User: Which surface of carbonyl reductase 1 does this 88-residue minibinder cover?

Target: MAGVRVAVVTGSNKGLGLAVVRALCRQFQGDVYLTARNPQLGEEAVKTLNNEGLCPLFHQLDINDLKSIRALRDFLKEKYGGLDVLVNNAGIAFKVADTAPFATQAEVTLKTNFFGTRVVSHELLPLIKPNGKCRVMPI

Starting binder: GEVYVDLSFYFEGRIMKVFVYYVSEDAEDVEDLIPVEVEFFADEEELLYRIRFEVEEELGLYAIVFLYVDEDGDEGVQPMFLLFRRRR

The two are predicted to dock like this:
């Protein structure tokens, strides 16, 4: 259905990615996809949110596997005609040097992870549909 | 009027700091990122957090970096890239 909006959060079976899925389920008008490389862990995370009264959907995704990324792309195109919001949550924890300022830690982390996440963004960018508002979550 | 990203969420851990950067299409290194002023609110008793920042670009790619301590006491740095398109 052309009227159904869709948001996807990569790497979202735990941690901050899961927190974002939870928030979107409450505030985003549309379907929200939780993703994980391991489908079992993804479905467990969905059940956790179901126990909270939330209804995320699940799709497998390995951001290091081009075939997996393209499967998601084709799924989104077929079911939704595109994608409204992408939250690419790079799942790599970065070791933090004790002496480095927080801003430096942020910059080093971005430099380390920037190339690792570009493939997902590049493959999904053509699907990004204009939104009626510029926020990713309804208030 | 002004348009904002306004994200409120629960997280089982302590978020110490948040940075936001605008990522232009031609950005190839961290020096190319444009810092964005972010409002960060934490209620550590309820583990509720809120970030808010203004959006000015039609196609929005933003890097949001969380510095945190997880529920096991381990420190981490988590980048998150937000991509959406603003309607005119």
């Amino acid at each position: 259905m052309a009227g159904v909006r869709v948001a996807v959060v990569t790497g979202s079976n735990k941690g901050l990615g899961l927190a974002v899925v939870r928030a979107l389920c409450r505030q985003f008008q549309g379907d929200v996809y939780l993703t994980a490389r391991n489908p079992q862990l993804g479905e467990e995370a969905v059940k956790t949110l179901n126990n909270e009264g939330l209804c995320p959907l699940f799709h497998q995704l390995d951001i290091n596997d081009l075939k997996s990324i393209r499967a998601l792309r084709d799924f989104l195109k077929e079911k939704y005609g595109g994608l409204d919001v992408l939250v690419n949550n790079a799942g790599i924890a970065f070791k933090v040097a004790d002496t480095a300022p927080f801003a430096t830690q942020a910059e080093v982390t971005l430099k380390t992870n920037f190339f690792g996440t570009r493939v997902v963004s590049h493959e999904l960018l053509p699907l990004i549909k204009p939104n009626g508002k510029c926020r990713v979550m309804p208030i | 009027g002004e348009v904002y990203v306004d994200l409120s969420f629960y997280f089982e851990g302590r978020i110490m700091k948040v940075f936001v950067y605008y990522v232009s299409e031609d950005a190839e290194d961290v020096e190319d990122l444009i810092p964005v002023e972010v409002e960060f609110f934490a209620d550590e008793e309820e583990l509720l957090y809120r970030i808010r920042f203004e959006v000015e670009e039609e196609l929005g790619l933003y890097a949001i970096v969380f510095l945190y301590v997880d529920e096991d006491g381990d420190e981490g740095v988590q980048p998150m890239f937000l991509l959406f398109r603003r309607r005119r």

Model: It pairs its sixth strand with the target strand carrying Leu86 and Asn88, and covers hydrophobic helix faces on either side, around target Leu16 and from Phe102 to Leu125. All structures and binding effects here are computed, and none is measured.

User: Taking that as the parent sequence, what does E28I/L82Y do?

Model: Binder Glu28, in a loop, grazes target Phe115, while binder Leu82, on strand six, lies loosely by target Val85, Leu86 and Val87. The modelled interaction gets weaker. Ile28 stays peripheral and Tyr82 rests against both target valines, so the contacts don't explain the loss.

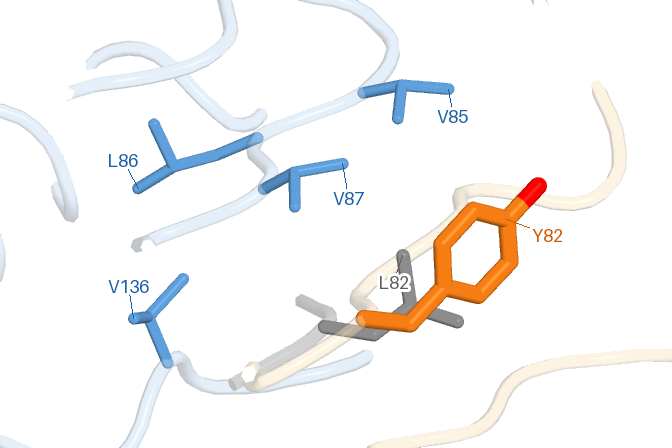
L82Y beside target Val85, Leu86 and Val87, with the old side chain gray, the new one orange and target residues blue. Dashes in these pictures mark polar contacts in a single prediction; a bond that most other predictions lack is treated as absent in the text.

User: What about Y10E/R87S?

Model: Binder Tyr10, on strand one, skims target Ala19 and Arg22, and Arg87 in the binder's tail brushes the target loop around Asn131. This is a predicted gain, and both mutations enter the parent sequence. Glu10 forms a salt bridge with target Arg26, while Ser87 hydrogen-bonds to the backbone of target Asn131 and touches Gly132. Either could be responsible.

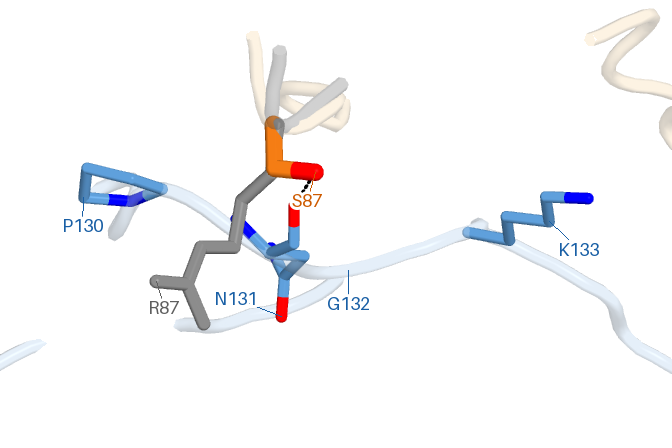
R87S with target Pro130, Asn131, Gly132 and Lys133.

User: And L67M/L82Y?

Model: Binder Leu67, on strand five, contacts target Phe102 and Gln105; binder Leu82 lightly touches the target strand. The calculation disfavors the pair. Met67 adds target Ala106, and Tyr82 again meets target Val85 and Val87. Two losses with tyrosine suggest that its bulk fits poorly, though neither isolates it.

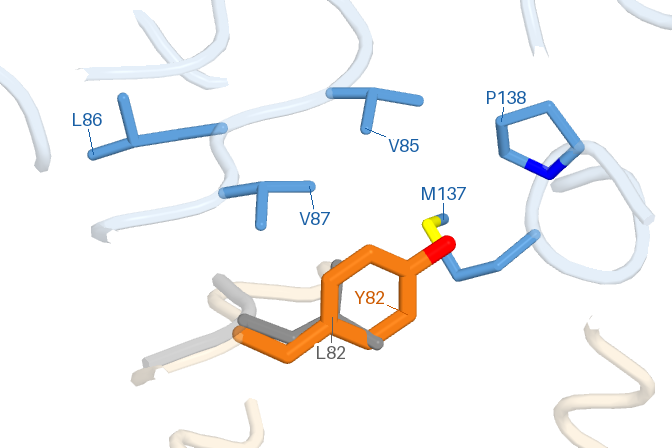
L82Y among target Val85, Val87, Met137 and Pro138.

User: How does R50L/R52V fare?

Model: These arginines on binder strand four have no lasting contact with the target. The design is expected to be a weaker binder. Neither replacement engages the target, and although binder Phe84 now meets target Asn131, the contacts offer no explanation.

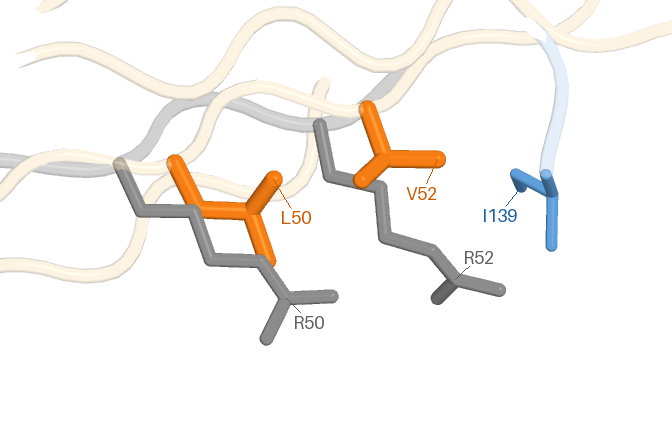
R50L/R52V with target Ile139.

User: What happens with G76Y/S87G?

Model: Binder Gly76, on strand six, is not engaged, while Ser87 holds target Asn131 and Gly132. The modelled interface improves, making this the parent sequence. Tyr76 lies against target Ala93 and Lys95, and Gly87 makes a backbone hydrogen bond with target Gly132. Binder Glu75 gains another with target Val96. The ring plausibly covers surface that glycine leaves bare, but the tail change may also contribute.

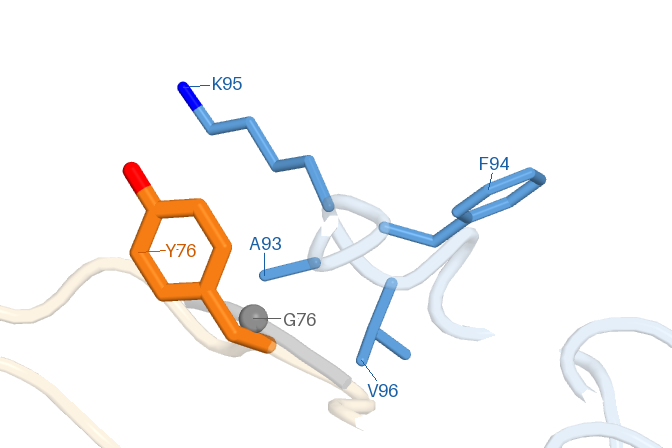
G76Y with target Ala93, Phe94, Lys95 and Val96.

User: What about L7M/D29L/F66S?

Model: Binder Leu7, on strand one, touches target Ile139; loop residue Asp29 grazes target Lys111; and Phe66, on strand five, covers target Leu16. The result is a predicted loss. Met7 shifts to target Val20, Leu29 finds no partner, and Ser66 hardly reaches target Leu16. Uncovering that leucine is a possible cause.

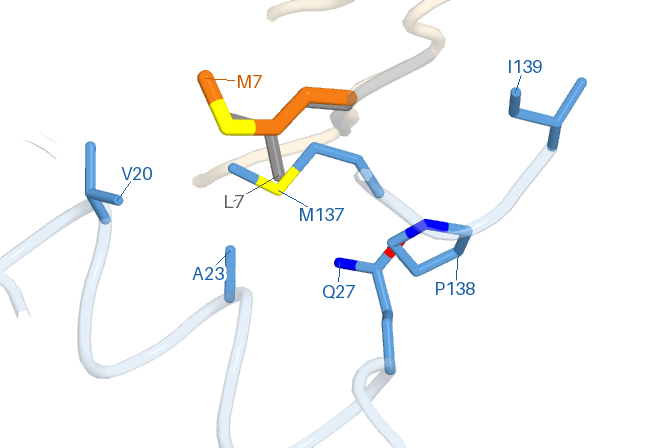
L7M with target Val20, Ala23 and Ile139.

User: And E75F/Y76W/Q78I, all on strand six?

Model: Binder Glu75 bonds to the backbone of target Val96, and Tyr76 contacts target Ala93 and Lys95. Binder Gln78 touches target Leu16 and Ala93 and hydrogen-bonds to Asn89. The modelled interaction gets much weaker. Phe75 reaches target Phe102 and Trp76 adds target Phe94, but Ile78 cannot make the hydrogen bond. Extra hydrophobic contact may be a poor substitute for that polar link.

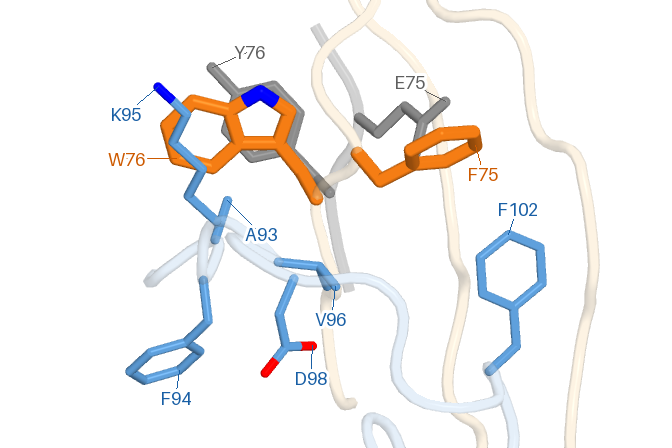
E75F/Y76W with target Ala93 through Val96, Asp98 and Phe102.

User: What does A27S/F84D do?

Model: Binder Ala27, in a loop, skims target Phe114, and Phe84, on strand six, rests on target Val85. The calculation strongly disfavors this design. Ser27 picks up target Phe115, but the new aspartate loses Val85 and sits loosely near target Asp84 and Ile128. A charge probably suits this spot poorly, with a hydrophobic patch and another acid nearby.

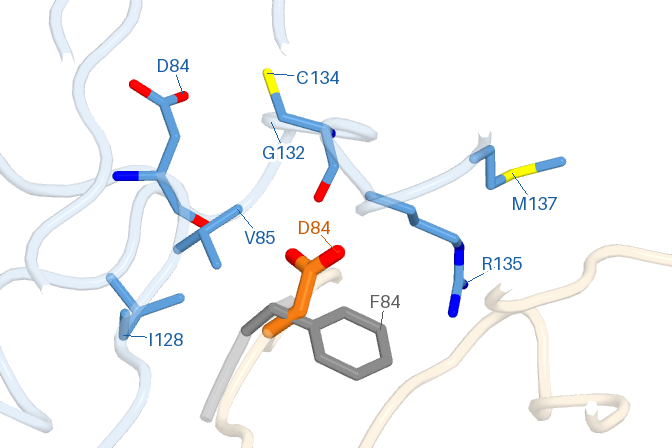
F84D with target Asp84, Val85, Ile128 and Arg135.

User: How about F9N/R88W?

Model: Binder Phe9, on strand one, lightly touches target Leu16, Ala19 and Ala23, and the binder's terminal Arg88 brushes target Gly132 and Lys133. A large loss is predicted. Neither replacement holds a contact, and binder Ser8 loses its backbone hydrogen bond to target Gln27. Asparagine may be too polar for this helix face.

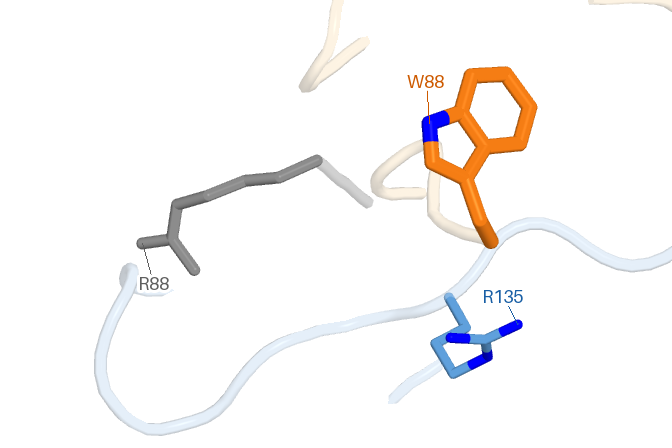
R88W with target Arg135, the old binder overlaid on the new pose.

User: What comes of S8K/F9L/F19R?

Model: Binder Ser8 has that bond to target Gln27, Phe9 skims the same helix, and Phe19, on binder strand two, covers target Phe102, Ala103 and Ala106. This is expected to be a stronger binder and becomes the parent sequence. Lys8 keeps the bond and leans on Gln27, Leu9 settles against target Ala19 and Val20, and Arg19 retains target Phe102 and Ala103. Binder Glu10 also gains target Arg22. A closer fit along strand one may be the reason, though no mutation is isolated.

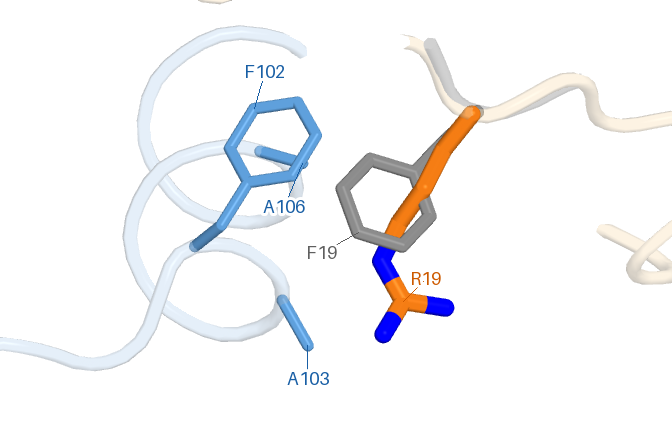
F19R with target Phe102, Ala103 and Ala106.

User: And L33A/E75V?

Model: Binder Leu33, in a loop, contacts target Leu110, and binder Glu75 now sits near the like charge of target Asp98. Predicted binding is about the same, so the parent sequence stays. Ala33 mostly lets go, while Val75 touches target Val96 and bonds to its backbone. The effects may cancel, or both may be small.

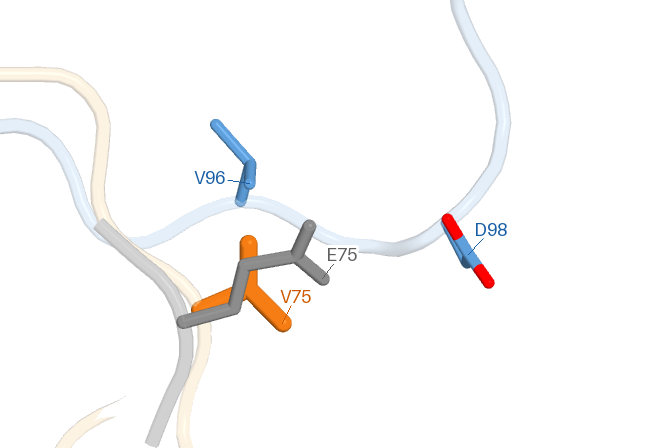
E75V with target Val96 and Asp98.

User: What about L83K/R85Y?

Model: On strand six, binder Leu83 pairs with target Leu86 and nestles among Ser121, Leu125 and Ile128. Binder Arg85 lies along target Ile128, Lys129 and Pro130. The modelled interface deteriorates. Lys83 keeps only the backbone pairing, and Tyr85 shifts toward target Asp84. Lysine's charge is probably unsuited to that largely hydrophobic pocket.

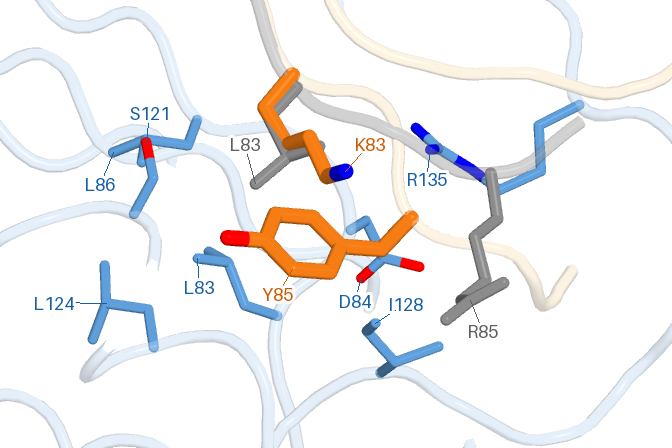
L83K/R85Y with target Asp84, Leu86, Ser121 and Ile128.

User: How does P35L/E75V/G87A compare?

Model: Binder Pro35 is in a loop without target partners, Glu75 is near target Asp98, and Gly87 bonds to target Gly132. The calculation shows no clear preference. Leu35 remains unengaged, Val75 again pairs with target Val96, and Ala87 trades its bond for contact with target Met137. Removing the like charge again brings no evident benefit.

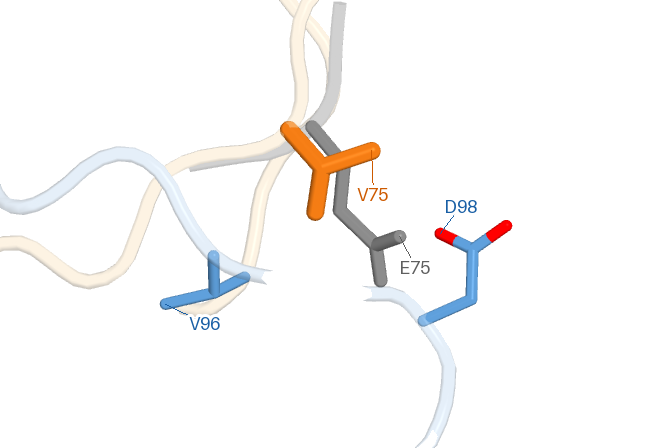
E75V beside target Val96 and Asp98.

User: And K8E/M80L?

Model: Binder Lys8 contacts target Gln27, and Met80, on strand six, spans target Leu16, Val20, Val87 and Asn89. The modelled interaction is essentially unchanged. Glu8 preserves the Gln27 contacts, plausibly because a backbone bond needs no particular charge. Leu80 keeps only target Val87 and Asn89, a shorter reach that seems tolerated.

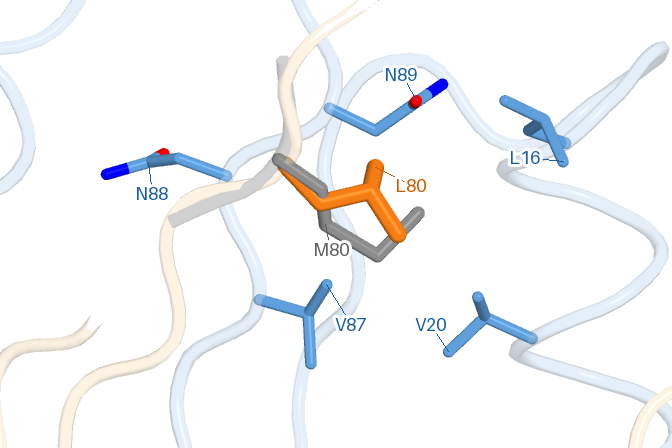
M80L with target Leu16, Val20, Val87 and Asn89.

User: What does V30R/R86W do?

Model: Binder Val30, in a loop, touches target Glu107 and Leu110, and Arg86 in the tail grazes target Pro130 and Gly132. Predicted binding holds level. Arg30 disengages, while Trp86 meets target Asn131, Cys134 and Met137, perhaps offsetting it.

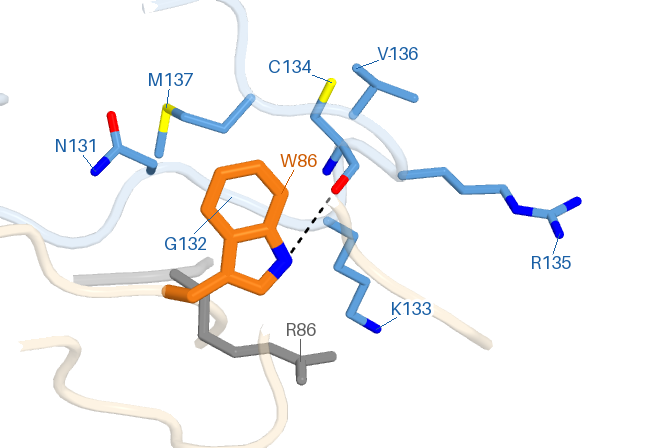
R86W with target Asn131, Cys134 and Met137.

User: How about E28Q/V30D?

Model: Binder Glu28 has no stable partner here, and Val30 sits on target Glu107 and Leu110. Neither gain nor loss is predicted. Gln28 stays free and Asp30 only brushes target Lys111, suggesting that the valine's contacts are dispensable.

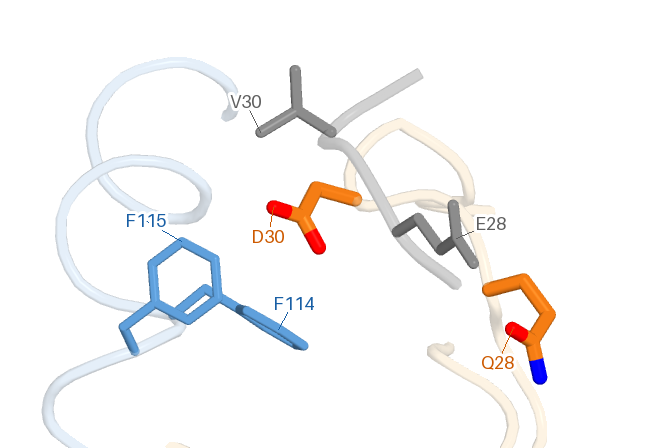
E28Q/V30D with target Phe114 and Phe115, the old binder overlaid on the new pose.

User: What happens with K8E/Q78M/R86E?

Model: Binder Lys8 contacts target Gln27, Gln78 hydrogen-bonds to target Asn89, and Arg86 skims target Pro130 and Gly132. This is expected to be a much weaker binder. Glu8 retains its backbone bond, Glu86 remains peripheral, and Met78 touches target Asn89 and Ala93 without a hydrogen bond. Both designs replacing binder Gln78 show large predicted losses, which implicates its amide without proving the point.

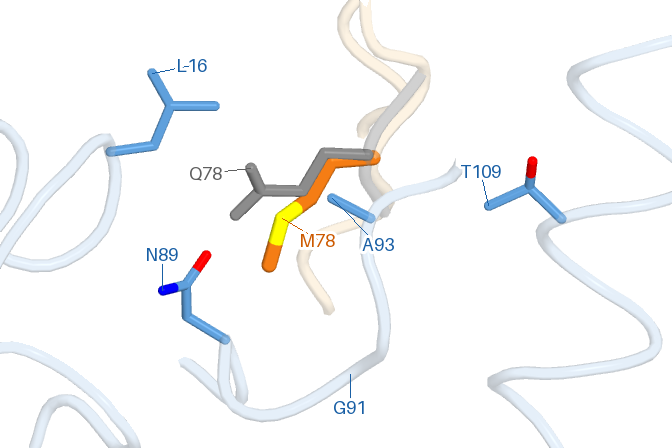
Q78M with target Leu16, Asn89 and Ala93.

User: And L59T/L82K?

Model: Binder Leu59, on strand five, contacts target Leu125, and Leu82 now rests on target Val87. The modelled interface deteriorates sharply. Thr59 loses its contact, and Lys82 leaves the valine to hydrogen-bond with the backbone of target Pro138 and Ile139. Those bonds probably fail to repay two lost hydrophobic contacts.

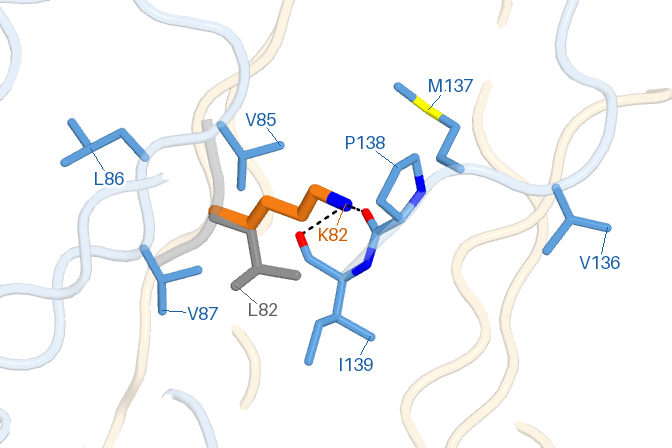
L82K with target Val87, Pro138 and Ile139.

User: What about V5W/K17I?

Model: Binder Val5, on strand one, makes no consistent contact, and Lys17, on strand two, lies on target Phe102. The calculation rates this about equal to the parent sequence. Ile17 keeps that contact and Trp5 reaches target Val85, Met137 and Pro138, while binder Leu82 loses target Val87. Added contacts alone evidently need not strengthen predicted binding.

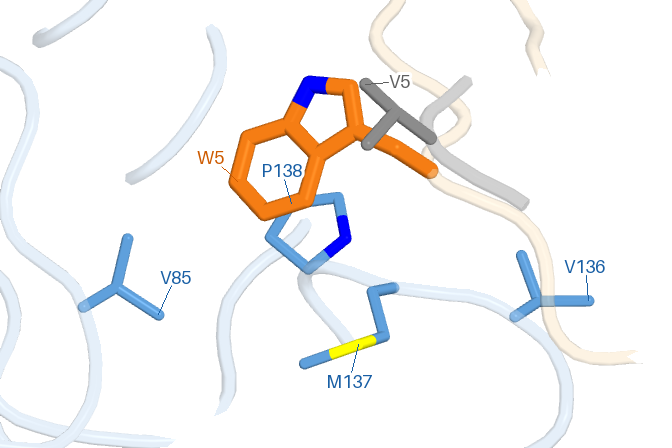
V5W with target Val85, Val136, Met137 and Pro138.

User: Which design is best overall?

Model: The one carrying S8K/F9L/Y10E/F19R/G76Y/R87G, which is expected to be a much stronger binder than the start and has a confidently predicted interface.

Final binder: GEVYVDLKLEFEGRIMKVRVYYVSEDAEDVEDLIPVEVEFFADEEELLYRIRFEVEEELGLYAIVFLYVDEDGDEYVQPMFLLFRRGR

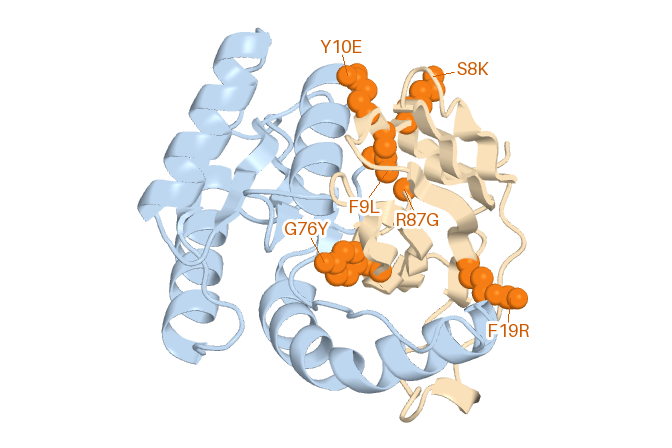
The final complex, with the target pale blue, the binder pale orange and side chains that differ from the start as orange spheres.

User: So what does this target want from a binder?

Model: The predictions favor an interface built on binder strand six, where Phe81 and Leu83 pair with the backbone of target Asn88 and Leu86. They favor hydrophobic side chains at binder positions 82 to 84, here leucine, leucine and phenylalanine, and a glutamine at 78 to hydrogen-bond with target Asn89. Alongside, binder Phe66 and Leu59 cover target Leu16 and Leu125.

Around that core, the favored designs have leucine at binder position 9 against target Ala19 and Val20, an acid at binder position 10 facing target Arg26, and tyrosine at binder position 76 on the target loop around Phe94. A small residue at binder position 87 accompanies backbone bonding in the tail. Binder positions 8, 30 and 75 appear more permissive.

Because the mutations come in groups, these individual preferences are inferences. The calculation disfavors designs that put charges at binder positions 82 to 84, tyrosine at 82, small polar residues at 9, 59 or 66, or a nonpolar side chain in place of Gln78.